The target is an RCK N-terminal domain-containing protein from an Actinomycetes bacterium, possibly just one domain of it. Its sequence is: MSVLLVRPSKQIGSAVIGLLTSQGDTVRVIDADASLAARWKELGAYVAVGSEADADLVERAAQDVRTIVLFEDAQTSIGAVLEGAEMAGVERLVVCAPKPADHVLTRMRASQMDHVVLKVGSGLWGRARRVSGTAAAIDAADDLGGHPRLELDLEDATDRRSLGLQR

The binding site combines an acidic helix, the loop and strand that follow it, and a short helix near the C-terminus. We approach it with a 78-residue helical minibinder, starting from this sequence: SAAERRLQLQVLEVNRLLRLWVKGGDLEARRQFIERLEEGRRDPRRRPAYLRVIRSVTERYSGAPAREARRLAERILG

Computed backbone of the complex, before any changes:
Amino acid sequence: MSVLLVRPSKQIGSAVIGLLTSQGDTVRVIDADASLAARWKELGAYVAVGSEADADLVERAAQDVRTIVLFEDAQTSIGAVLEGAEMAGVERLVVCAPKPADHVLTRMRASQMDHVVLKVGSGLWGRARRVSGTAAAIDAADDLGGHPRLELDLEDATDRRSLGLQR
Amino acid sequence: SAAERRLQLQVLEVNRLLRLWVKGGDLEARRQFIERLEEGRRDPRRRPAYLRVIRSVTERYSGAPAREARRLAERILG
Repeated sequence: MSVLLVRPSKQIGSAVIGLLTSQGDTVRVIDADASLAARWKELGAYVAVGSEADADLVERAAQDVRTIVLFEDAQTSIGAVLEGAEMAGVERLVVCAPKPADHVLTRMRASQMDHVVLKVGSGLWGRARRVSGTAAAIDAADDLGGHPRLELDLEDATDRRSLGLQR
Repeated sequence: SAAERRLQLQVLEVNRLLRLWVKGGDLEARRQFIERLEEGRRDPRRRPAYLRVIRSVTERYSGAPAREARRLAERILG
């Protein structure tokens, strides 16, 4: 089983790919930017170059995927991502963004899809730990047992502890 | 609500401890995991939520710790 990243940011995407592949996980990426696609391939991810607004592409990229991670720049495509994920039988969606959009939150709350929304920090913790800490939070969200339906703030120490994150 | 938030955090703590023990071999996490189960064994909301998490995690990870966690959950939470 693998993890699919949709439009990963340059720094956090690199950290997540490194963390997951070092643990023996297969990582897939959807990214329309050819230069970023080359970067993800160099880091060991399997890349579908194309648009996440295309639900058929999402379905194809999500075959044998347990978790999709939706980054900030892909939030406008939540409808297509959910459609492709449901068609492929994906169990979980993780949303990772500094400001999770209201329409994404509304859509996640209405969906039957298990989910974890991670608000990326811009406060004291976020400035010190944004890249490595967010990557660890994504890994933890993927690894949670049960059927999570969570909205967590990475600036909140209780939320970080619940995910098992360092200080 | 505050009650829902508290339950969510309690379930996440069990999830964290179980993963630290089953994946990482952390025996202090095992000890704390048992304590959390004992605390919730008569709580009609925590008990089924803990069982659900334990089943999910132990289905993903095979081996002696995962089997022991399943047996402990059955014994304590029944």

At the start, binder helix 1 lays L12 against target L144, L150 and S162. Binder R19, K23 and R60 form salt bridges with target D143, and binder Y61 hydrogen-bonds to it. All structures and binding effects here are computed, and none has been tested by experiment. Each design is compared with its parent, the best design so far, and substitutions are always in the binder.

We begin with N15F, which is predicted to bind better than the starting design. In helix 1, N15 touches target L144 and hydrogen-bonds to the backbone of G145. Phenylalanine gives up that bond but reaches target A140, D143, L144 and L163, while binder R19 and K23 gain salt bridges to target D139. Covering this largely nonpolar patch probably repays the lost hydrogen bond. N15F is carried forward.

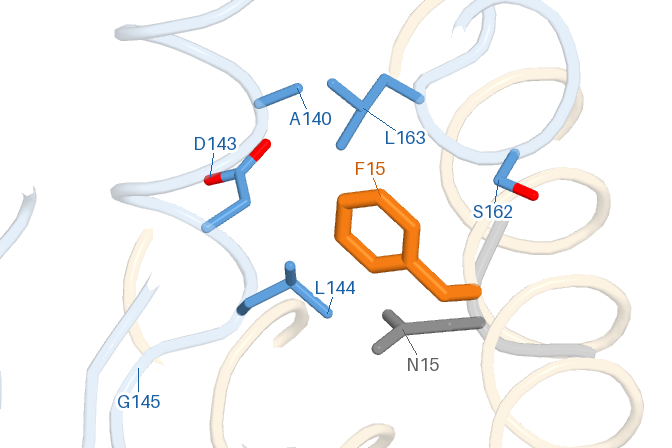
N15F, with the old side chain in gray, the new one in orange, and target residues including A140, L144 and L163 in blue. Throughout, dashed lines are the polar contacts of just the one model drawn; the text goes by what most predictions agree on, which may be fewer bonds.

It seems from the models that the F15I variant binds far less strongly than the parent. Of the target residues the ring touches, isoleucine keeps only L144. Hydrophobicity alone appears insufficient, since a shorter, branched side chain does not span the patch. F15 stays.

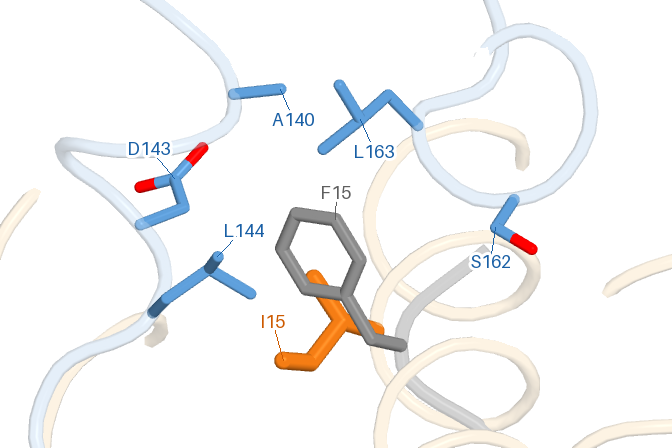
F15I beside target A140, D143, L144 and L163.

Following Y61R, the complex is predicted to be more stable. This binder loop position exchanges a hydrogen bond and packing with target D143 for a salt bridge to the same residue. Binder D26 also gains a salt bridge to target R167. A positive charge plausibly suits the acidic helix better than a neutral hydroxyl does. Y61R joins the parent.

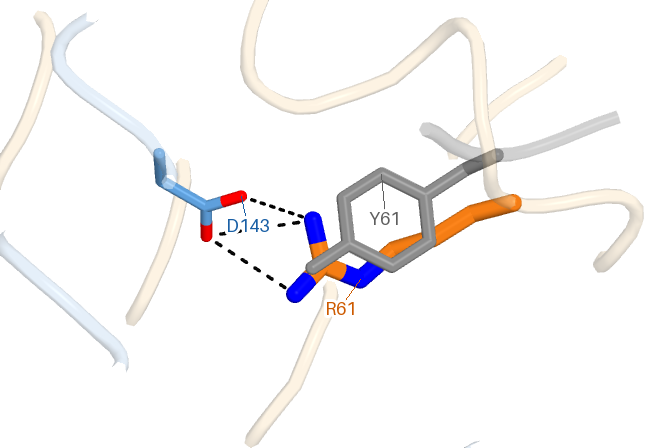
Y61R beside target D143.

Let's talk about R36A. It leaves predicted binding about the same. Neither arginine nor alanine at this helix 2 position makes a lasting contact with the target, which probably explains the indifference. The parent is unchanged.

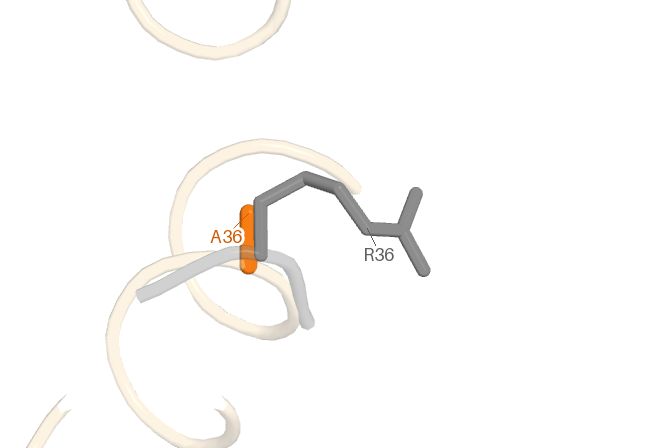
R36A, with no target residue near enough to draw.

For E13R/R19D/V53Q against the parent, the prediction is far worse. In the parent, E13 in helix 1 grazes target R161, R19 bridges to target D139 and D143, and V53 in helix 3 rests on target H147. The variant cannot be placed reliably, so its contacts are unknown. Repulsion between D19 and the target's aspartates is a reasonable suspect, but the three substitutions cannot be separated here. None is kept.

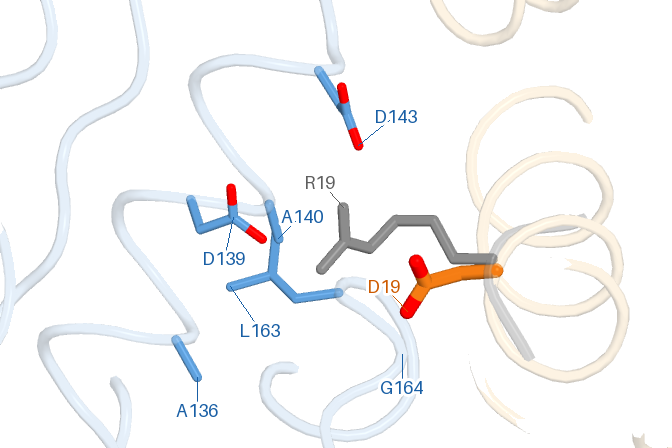
R19D, with the variant laid onto the parent's pose, near target D139, A140 and D143.

The R19Y variant appears, by computation, to bind far less strongly than the parent. Tyrosine hydrogen-bonds to target D139 and the backbone of A140, and lies against A140, D143 and G164. However, arginine's salt bridges to D139 and D143 disappear, and binder L12 loses target S162. The added contacts apparently cannot replace charge pairing, and R19 stays.

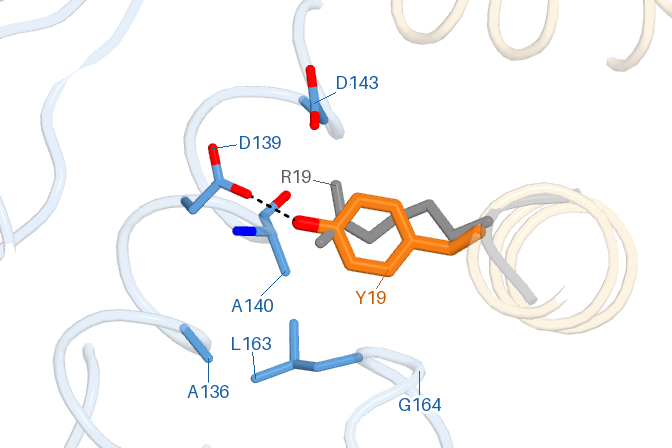
R19Y among target D139, A140, D143 and G164.

Following R60Q, the modeled complex is much less stable. From the binder's loop, R60 forms salt bridges with target D142 and D143, although it also lies against the positively charged target R66. Glutamine holds no persistent contact. The attraction to the aspartates seems to outweigh the nearby like charge, and the parent keeps R60.

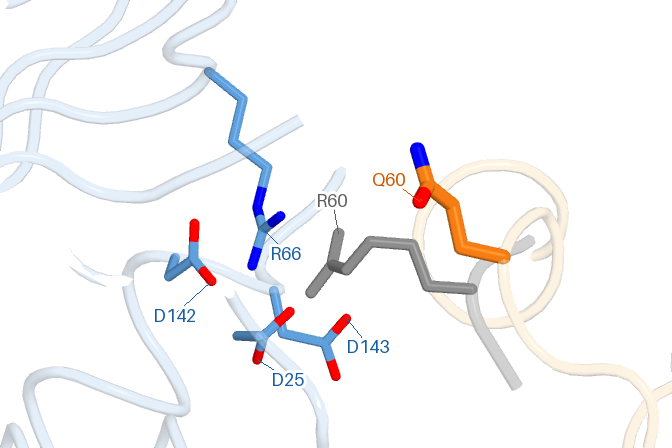
R60Q near target R66, D142 and D143.

Consider R16Q. It hurts predicted binding badly. R16, in helix 1, lies against target R161, so removing its charge might look helpful. Glutamine instead touches target G164, while binder Q8 and L12 both lose target L150, and Q8 loses its hydrogen bond to the backbone of target R149. The cost may come from a change in how helix 1 sits. The substitution is dropped.

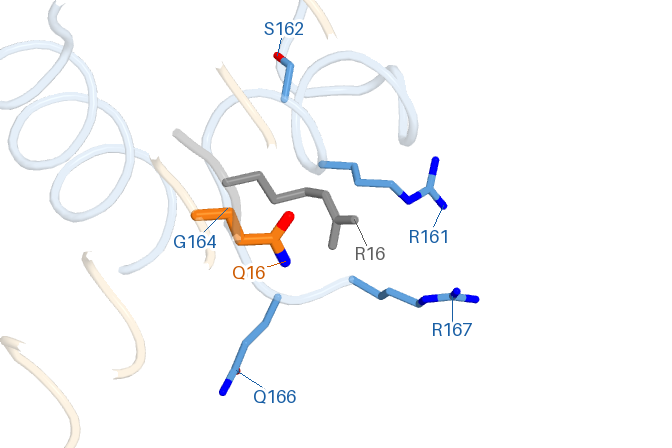
R16Q near target R161, S162 and G164.

Set against the parent, R61Q is predicted to be far worse. The loop residue's salt bridge to target D143 vanishes, and glutamine finds no steady partner. Binder K23 picks up target D143 but loses target Q23, and the bridge from binder D26 to target R167 goes too. Arginine outperforms both tyrosine and glutamine here, which suggests that charge matters. R61 stays.

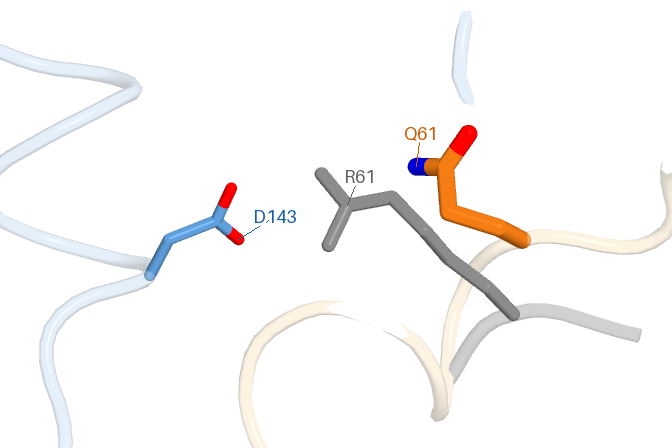
R61Q beside target D143.

It seems that the R52Y variant, as modeled, binds far less strongly than the parent. R52 in helix 3 only brushes target G145 and G146, whereas tyrosine presses against both and against H147. Meanwhile, binder Q8 and S56 lose hydrogen bonds to the backbones of target R149 and G145, respectively. A rigid ring may crowd this target loop, though the contacts do not clearly explain so large a loss. R52Y is set aside.

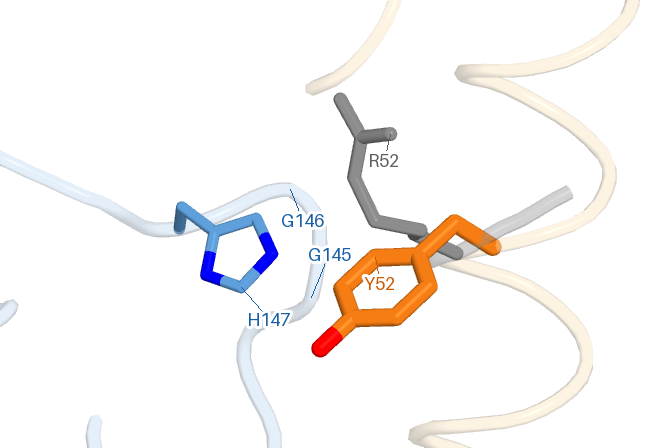
R52Y alongside target G145, G146 and H147.

After R60P, the complex is expected to be much less stable. No dependable binding arrangement emerges, so we cannot describe new contacts. Proline cannot reproduce arginine's salt bridges to target D142 and D143, and it may also distort the binder's loop. As with glutamine, the lost charge is a likely contributor. R60 remains.

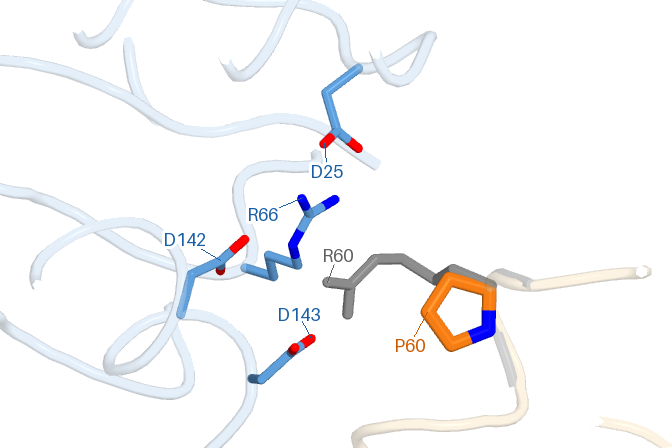
R60P, with the variant laid onto the parent's pose, near target R66, D142 and D143.

Let's turn to V11I/R75E. The pair helps predicted binding. V11 in helix 1 skims target H147, while the larger isoleucine settles on target P148. Position 75, in helix 4, has no sustained target contact before or after. Binder Q8 and S56 lose the same hydrogen bonds as in R52Y, so those bonds seem dispensable. Nonpolar packing against proline could explain the gain, but neither substitution is tested alone. Both are carried forward.

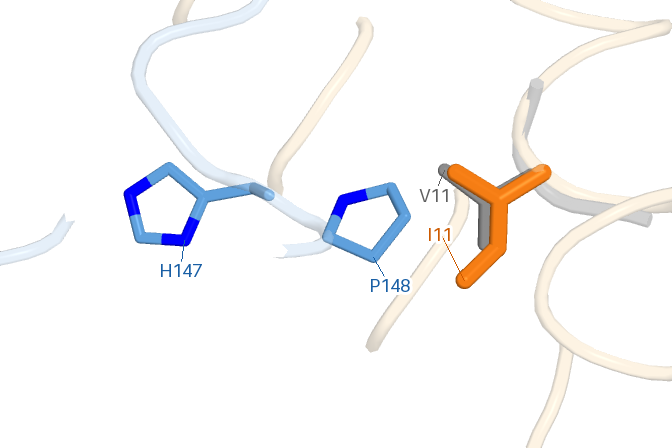
V11I beside target H147 and P148.

For R19Q against this new parent, the prediction is worse. Glutamine touches target G164 but gives up the salt bridges to D139 and D143 and the contact with A140. Binder K23 gains a bridge to target D143, apparently without making up the difference. Like the other replacements at position 19, this points to a need for positive charge. R19 is retained.

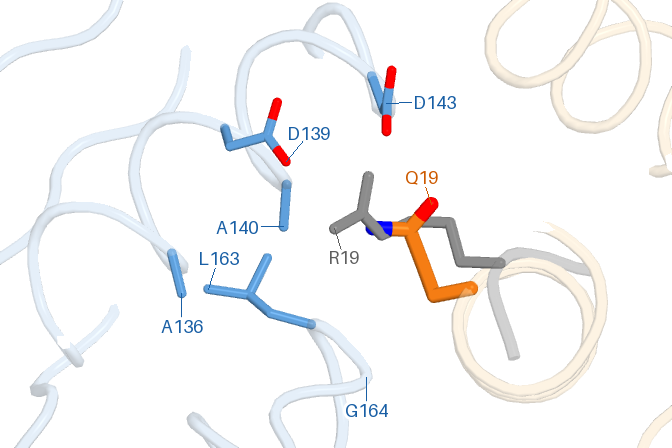
R19Q among target D139, A140, D143 and G164.

The models suggest that the R16K/I34L/R52K variant binds more strongly than the parent. K16 hydrogen-bonds to the backbone of target R161 and touches L163 and G164, without the close approach of like charges seen with arginine. Position 34 in helix 2 stays out of the interface, and K52 rests on target H147 as R52 does. The contacts change most at position 16, but credit belongs to the three together. All enter the parent.

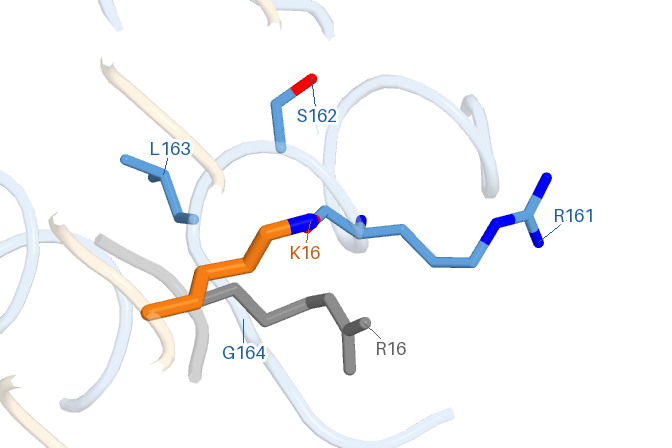
R16K near target R161, L163 and G164.

Following F15L/K16V, the predicted complex is far less stable. The binder adopts a different pose. L15 keeps target A140 and D143 but loses L144 and L163. V16 loses the hydrogen bond to target R161 and lies against A136, A137 and L163. Shortening these neighbors may unseat helix 1, although their separate effects are unknown. Neither is kept.

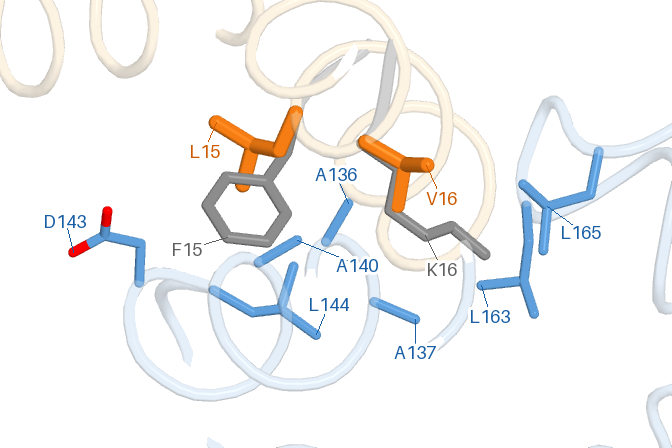
F15L/K16V, with the old binder laid onto the new pose, near target A136, A137, A140, D143, L144 and L163.

The best design overall carries V11I/N15F/R16K/I34L/R52K/Y61R/R75E. It is predicted to bind far better than the start, and its interface is modeled with confidence. Its sequence is: SAAERRLQLQILEVFKLLRLWVKGGDLEARRQFLERLEEGRRDPRRRPAYLKVIRSVTERRSGAPAREARRLAEEILG

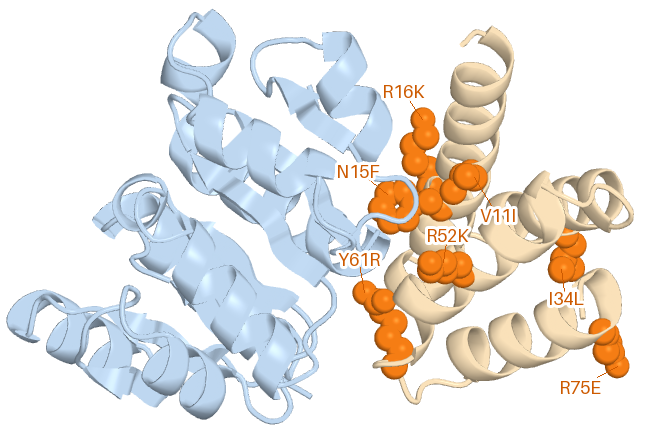
The whole final complex, with the target pale blue, the binder pale orange, and side chains that differ from the start as orange spheres.

For this target, the predictions favor a nonpolar face on binder helix 1, bordered by positive charge. Phenylalanine at binder position 15 spans target A140, L144 and L163, with binder I11 and L12 extending the packing to target P148. Arginines at binder positions 19, 60 and 61 pair with the acidic cluster of target D139, D142 and D143. Long, positive side chains also suit binder positions 16 and 52, although lysine's advantage is seen only in combination.

The predictions disfavor smaller aliphatic residues at position 15, neutral or acidic replacements for the three arginines, glutamine at 16 and tyrosine at 52. Above all, they reward covering the nonpolar patch while preserving the salt bridges beside it.